Side-chain edits in an antibody Fv against a bacterial DUF4178 protein

The target was a bacterial protein containing a DUF4178 domain, and the sequence used may be just one domain of it.

Target sequence: MQKLSCPGCGAELTLQSSATVYLVCPYCKNTVIHDRDWKSFGLMADLPLEVTPLQIGSQGLYADEGFELIGRQRIRWENGYWTEWAALFPKGRIGFLSEAQGHWMMSFPVPLAKPIADAKLLWAGKTFSIDKTGTFRVVDAKRARCIGIEGELPFTPKLNEEILYLDSTDDNNRFMGVEIIEATGEHRAFLGKYVDFKDFKFKNLRKLDGW

Starting Fv: VH: EVQLQESGPSLVKPSQTLSLTCSVTGDSRRNYLWSWIRKFPGNKLEYMGYITRKGSINYHPSLKSRISITRDTSKNQHYLQLSSVTTEDTATYYCANNGFLYWGEGTLVTVSA VL: DIVLTQSPATLSVTPGDSVSLSCRASQSVKNYLHWYQQKSHESPRLLIKYVSKLMSGIPSRFSGSGSGTDFTLSINSVETEDFGMYFCQQDNSRPWTFGGGTKLEIK

The two are predicted to dock like this:
């Protein structure tokens, strides 16, 4: 499905990804979700602009592949926030660019055959293993929640629901992110790498002083 | 290879705030945990606290009311502030990264009138 | 707080001797027990992570063993550069703690 009429305002919306099941109309801010058909689920609050120049439509390179940012989530925790961008790659693949306190990390979903044992007891320094992928050491663990969305996502987020985010690394400079949804106990895993901002060679950035 | 260097005053008066800087060189993408440790006269090591890449903080409970650990990623530096110092805070202070994998050279701080 | 008790406090040996240094935790630290060396006028150096994982660049004469509450650092055929302080450290439970150290000195 490439186009739809916004059920909130009637504007024509063109989807960037065939994987999109959730979007926020850029004109009226209605939340539009695909559940057999496209339905409105109420207004999304305005998100503040990011303090960095990334925006929906920014284009970059990762491992010699071009990508475009098509959506974002603002994730709030006790002492701050970070942003997760949905990144559209060639042939419809979706990656996730994490933007947090001057650090950028690109990751992709990986299968998780079973939940991580005792994940709620993992903090910095603890280790865990994922079958056939390896052993990872936790470098950060925080409870946080999505407080707002812009653009397109390939999944239906649950606003203001608490998620335990585990950030981890291995001895091969790989990043393993694990998200544990507190309400359901579902675990999601993401494998990736930290990248210097300049190495993305971004285009279509907002104009900001100092960038 | 990652290298760390502490800097700051070597003498601090009681009741003042001790402020130290850790400067980090080398591949910053491998740094995920920035911490401070001190070594008292008599060779006792004490973990003081850490801050993570995304800003999670843990402080030793005995220091919680007096300690602040912060960082500036654009400068590859992290900082220790310890308020209301006494002579019992006289120690060699080390910064360390990544679960004490990389240690600084250490700096002796003496607290005396 | 988890107390790590190291024994002996001082160990006097001749180069070539093999030695074992003990670290005992007041409660289980599982495998989250690490060993550091500190030579005179130097900063600590990580020798062994997670009980037995020898760090890159550390001589193979160093090894670690144990579990739970009782841990051992072994040095097979001590060399002159090995003299100094040795500390164990746990990060199983907060606050993270160090042992009181063992001084390895020349007889």

The site lay across several strands and their neighbouring loops. It mixed charged residues (K126, R137, D140, K142, D167, D171) with nonpolar and aromatic ones (W123, A124, V139, Y194). All structures and binding outcomes here are computed predictions, with no measured affinities behind them.

Heavy- and light-chain residues carry the prefixes H: and L:, and target residues carry none. Numbering is sequential along each chain and follows no antibody scheme. Each variant was built on and compared with the template, the best design up to that point.

The first edit, L:Y32S, replaced a CDR-L1 tyrosine that lay against K126 and hydrogen-bonded to the T127 backbone. It was predicted to be damaging. The variant had no reliable docked structure, but serine is probably too short to cover the lysine or reach that backbone.

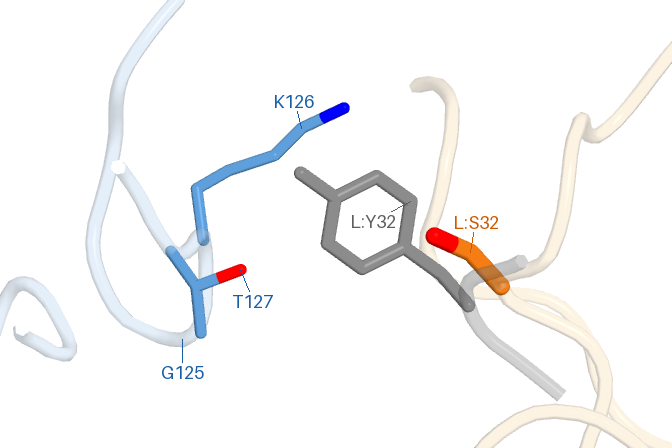
L:Y32S near G125, K126 and T127, with the old side chain in gray, the new one in orange and target residues in blue. Throughout, dashed lines are the polar contacts of just the one model drawn; the discussion ignores those that don't recur across predictions.

In CDR-H1, H:Y32P changed a tyrosine that hydrogen-bonded to R137 and touched V139. This was predicted to be tolerated, and the template stayed. Proline sat against V139 and Y194. Elsewhere, H:L33 reached V139 and H:R53 paired with D167, while H:K54 lost a backbone hydrogen bond to K142. The gains may have roughly offset the losses.

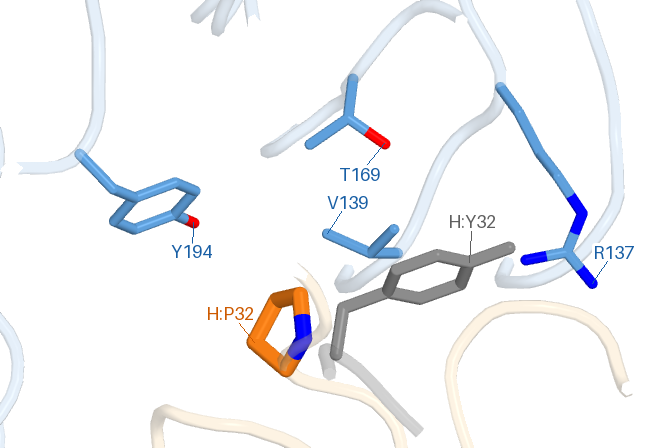
H:Y32P with R137, V139, T169 and Y194.

H:G55F put a ring on a CDR-H2 glycine that only grazed W77, Q101, D140 and K142. The edit was predicted to be severely damaging, and the complex could not be modelled with confidence. There may be no room for a ring here, or the loop may need a backbone shape that favors glycine.

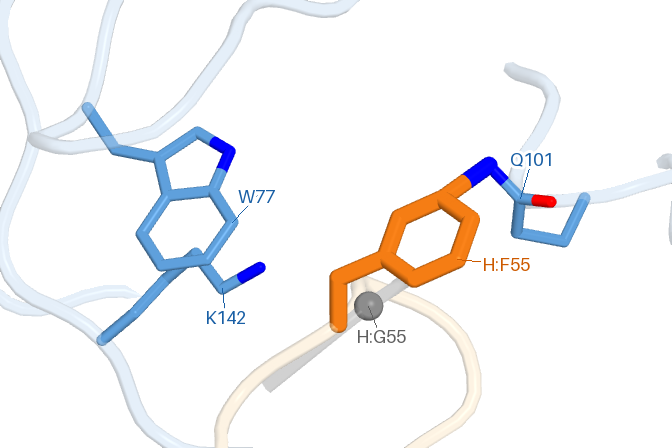
H:G55F beside W77, Q101 and K142.

The framework edit L:K49I removed a positive charge that sat close to the likewise positive R137. It was predicted to be highly damaging. No dependable binding mode emerged, and the starting contacts do not explain why, since removing a repulsion would ordinarily help.

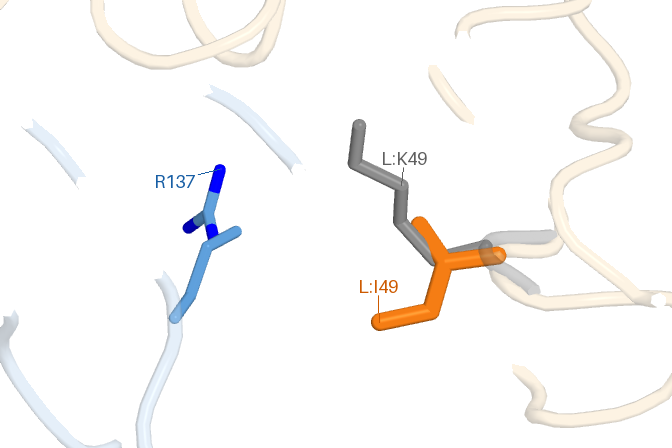
L:K49I near R137, with the variant laid onto the earlier design's pose.

H:Y32L returned to the CDR-H1 tyrosine that bonded to R137 and touched V139. Leucine was predicted to be advantageous, and this variant became the template. It nestled against V139 and Y194, while L:K49 gained a salt bridge with D171, suggesting a use for that lysine's charge. Proline had reached the same patch without benefit, so leucine may have filled it better or spared the loop proline's backbone constraint.

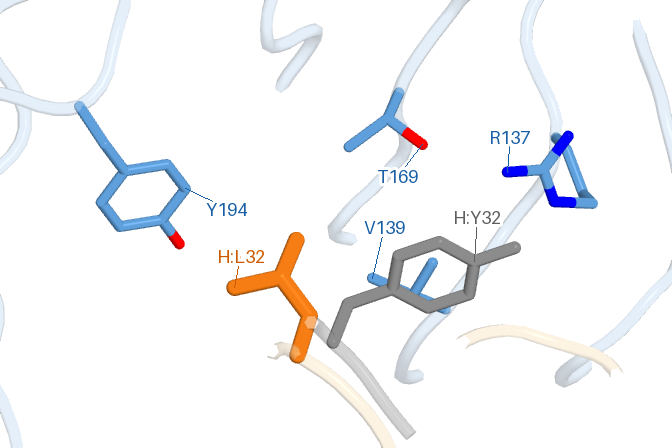
H:Y32L with R137, V139, T169 and Y194.

H:R29K exchanged one basic residue for another in CDR-H1, where the template's arginine rested on Y194 and V195. The swap was predicted to be tolerated and was not carried forward. Lysine kept the Y194 contact alone, so the guanidinium group and the V195 contact apparently added little.

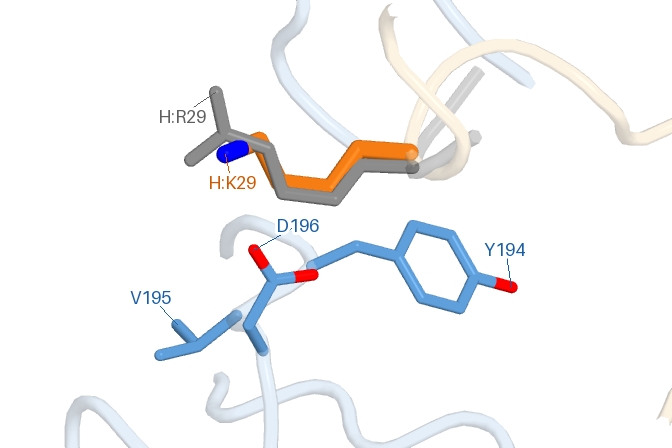
H:R29K alongside Y194, V195 and D196.

H:S56P altered a CDR-H2 serine that hydrogen-bonded to D140 and K142. The predicted effect was severely damaging, and the Fv could no longer be placed reliably. Proline has neither a hydroxyl nor a backbone NH, so it probably broke those bonds and may also have distorted the loop.

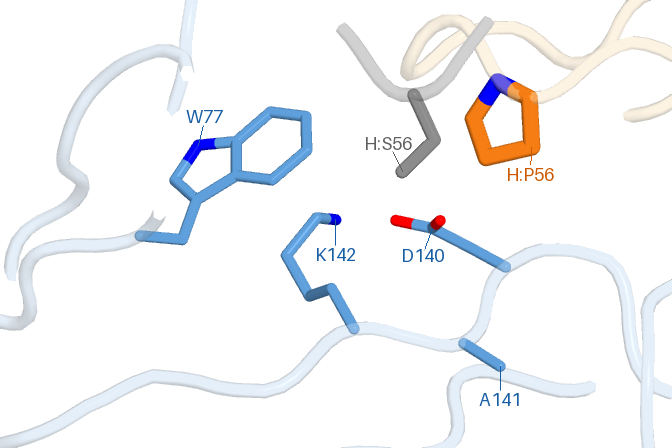
H:S56P near W77, D140, A141 and K142.

L:V29A trimmed a CDR-L1 valine that had no persistent contact with the target. It was predicted to be tolerated, leaving the template unchanged. Alanine made no steady contact either, and the loop presumably kept its shape with the smaller side chain.

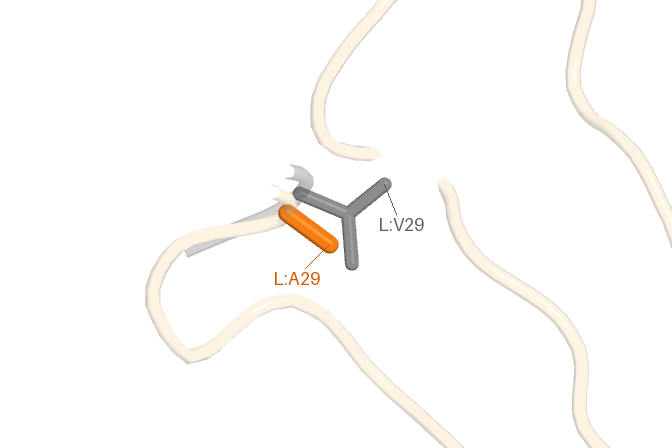
L:V29A, with no target residue close enough to be drawn.

H:L32I moved the branch point of the leucine lying on V139 and Y194. This was predicted to be tolerated, with no clear gain, so leucine stayed. Isoleucine held the same partners, while H:W34 picked up H103 and H:K54 picked up K142. The patch seemed to accept either shape of a medium aliphatic side chain.

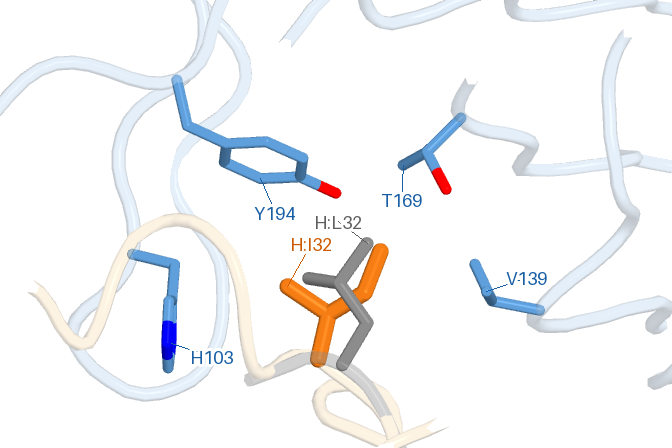
H:L32I with H103, V139, T169 and Y194.

In CDR-H2, H:Y50V shortened a tyrosine that leaned on A124. The change was predicted to be strongly damaging and left the docking uncertain. Valine probably could not reach A124, though that modest contact hardly explains so large an effect. The ring may also have supported the surrounding loops.

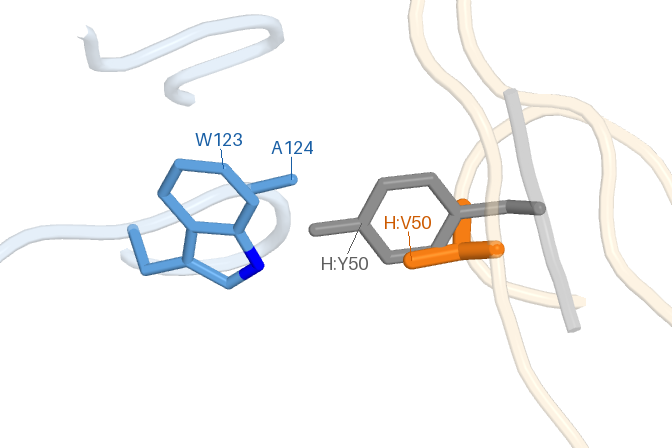
H:Y50V near W123 and A124.

L:Y32I put a branched aliphatic residue in place of the tyrosine that covered K126 and bonded to the T127 backbone. It was predicted to be severely damaging, with no trustworthy model of the complex. Since serine had also fared poorly, neither a short hydroxyl nor nonpolar bulk seemed to suffice. The position probably needed the flat ring and its far-reaching hydroxyl.

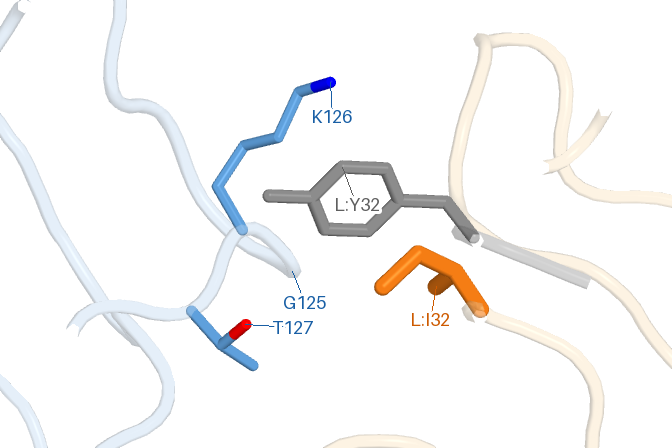
L:Y32I near G125, K126 and T127.

H:G99F added a ring to a CDR-H3 glycine that made no lasting contact with the target. It was predicted to be strongly advantageous, and the variant became the template. The phenylalanine settled against A124, G125, R137 and V139. H:S28 and H:R53 gained hydrogen bonds involving the backbone, to H103 and Q101 respectively, although H:R53 left Y194. The ring most likely filled an empty space, burying nonpolar surface and lying along the arginine side chain.

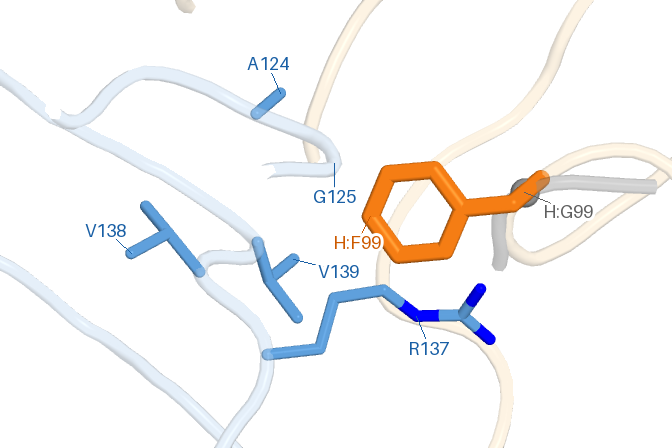
H:G99F among A124, G125, R137, V138 and V139.

H:R53S cut back a CDR-H2 arginine that lay on H103 and Q101, hydrogen-bonding to the former and to the latter's backbone. The edit was predicted to be tolerated but was not kept. Serine still touched H103, H:N31 gained a backbone hydrogen bond to it, and H:K54 lay against D167. Neighbours may have compensated, or the arginine's bonds may have been worth little.

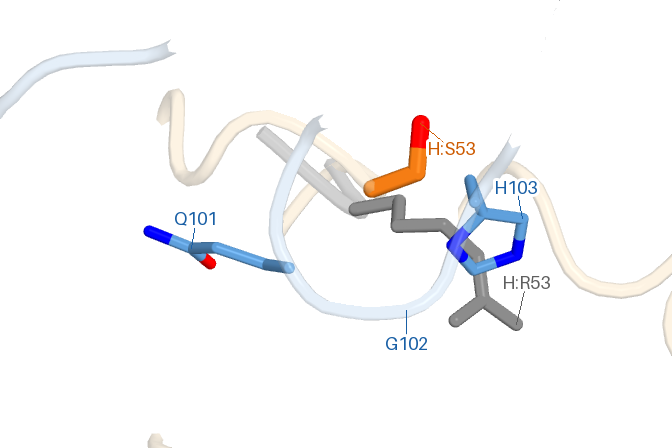
H:R53S with Q101, G102 and H103.

L:R94Q neutralized a CDR-L3 arginine resting on W123. It too was predicted to be tolerated, and the template stood. Glutamine had no steady partner, which suggests that the W123 contact was dispensable. Elsewhere, H:L32 reached T169, L:K30 neared the like charge of K126, and the H:S28–H103 and H:R53–Q101 hydrogen bonds disappeared.

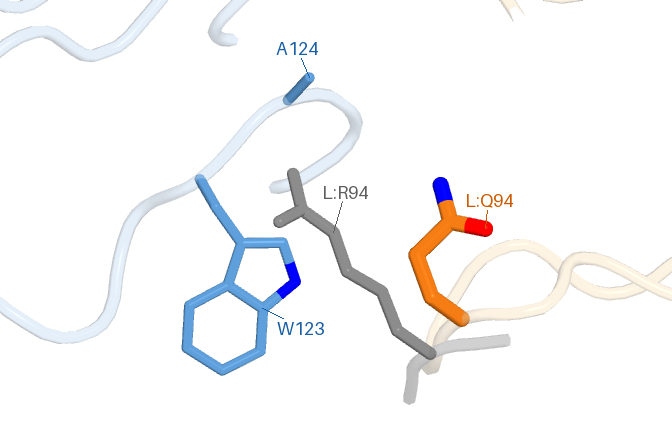
L:R94Q near W123 and A124.

H:S56Y enlarged the serine that bonded to D140 and K142. This was predicted to be damaging, and serine was retained. Tyrosine lay against W77 but gave up the serine's hydrogen bonds, and the H:S28–H103 and H:R53–Q101 bonds also went. New packing on T169, Y194 and D167 apparently did not compensate. Together with the proline result, this pointed to a need for a hydroxyl close to the backbone.

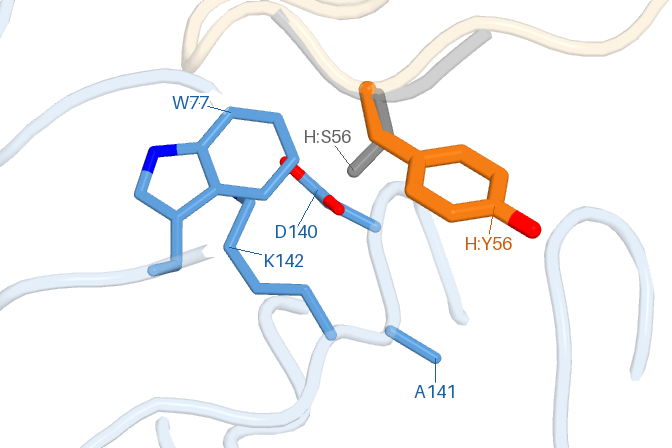
H:S56Y with W77, D140, A141 and K142.

The best design overall carried H:Y32L and H:G99F. It was predicted to bind far better than the starting Fv, and its interface was modelled with confidence.

Final Fv: VH: EVQLQESGPSLVKPSQTLSLTCSVTGDSRRNLLWSWIRKFPGNKLEYMGYITRKGSINYHPSLKSRISITRDTSKNQHYLQLSSVTTEDTATYYCANNFFLYWGEGTLVTVSA VL: DIVLTQSPATLSVTPGDSVSLSCRASQSVKNYLHWYQQKSHESPRLLIKYVSKLMSGIPSRFSGSGSGTDFTLSINSVETEDFGMYFCQQDNSRPWTFGGGTKLEIK

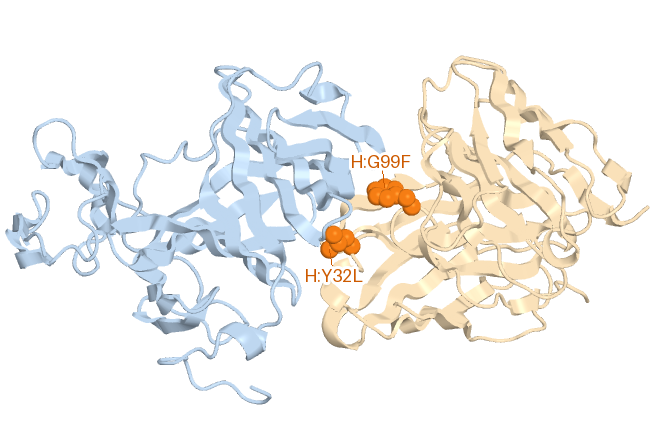
The whole final complex, with the target in pale blue, the Fv in pale orange and the side chains that differ from the start as orange spheres.

For this target, the predictions favored nonpolar packing around V139: a phenylalanine at H:99 against A124, G125, R137 and V139, and a leucine or isoleucine at H:32 against V139 and Y194. They also favored tyrosines at L:32 for K126 and T127 and at H:50 for A124, serine at H:56 for D140 and K142, glycine at H:55, and lysine at L:49, which ended up paired with D171. The modelled salt bridges from H:K54 to D167 and from L:K53 to D171 suited the acidic parts of the site, but neither residue was varied. H:29, H:53, L:29 and L:94 each accepted the one substitution tried. The changes to avoid, by these predictions, were shrinking the tyrosines at L:32 and H:50, putting a bulky ring at H:55 or H:56, placing proline at H:56, and making L:49 nonpolar simply because it sat near R137.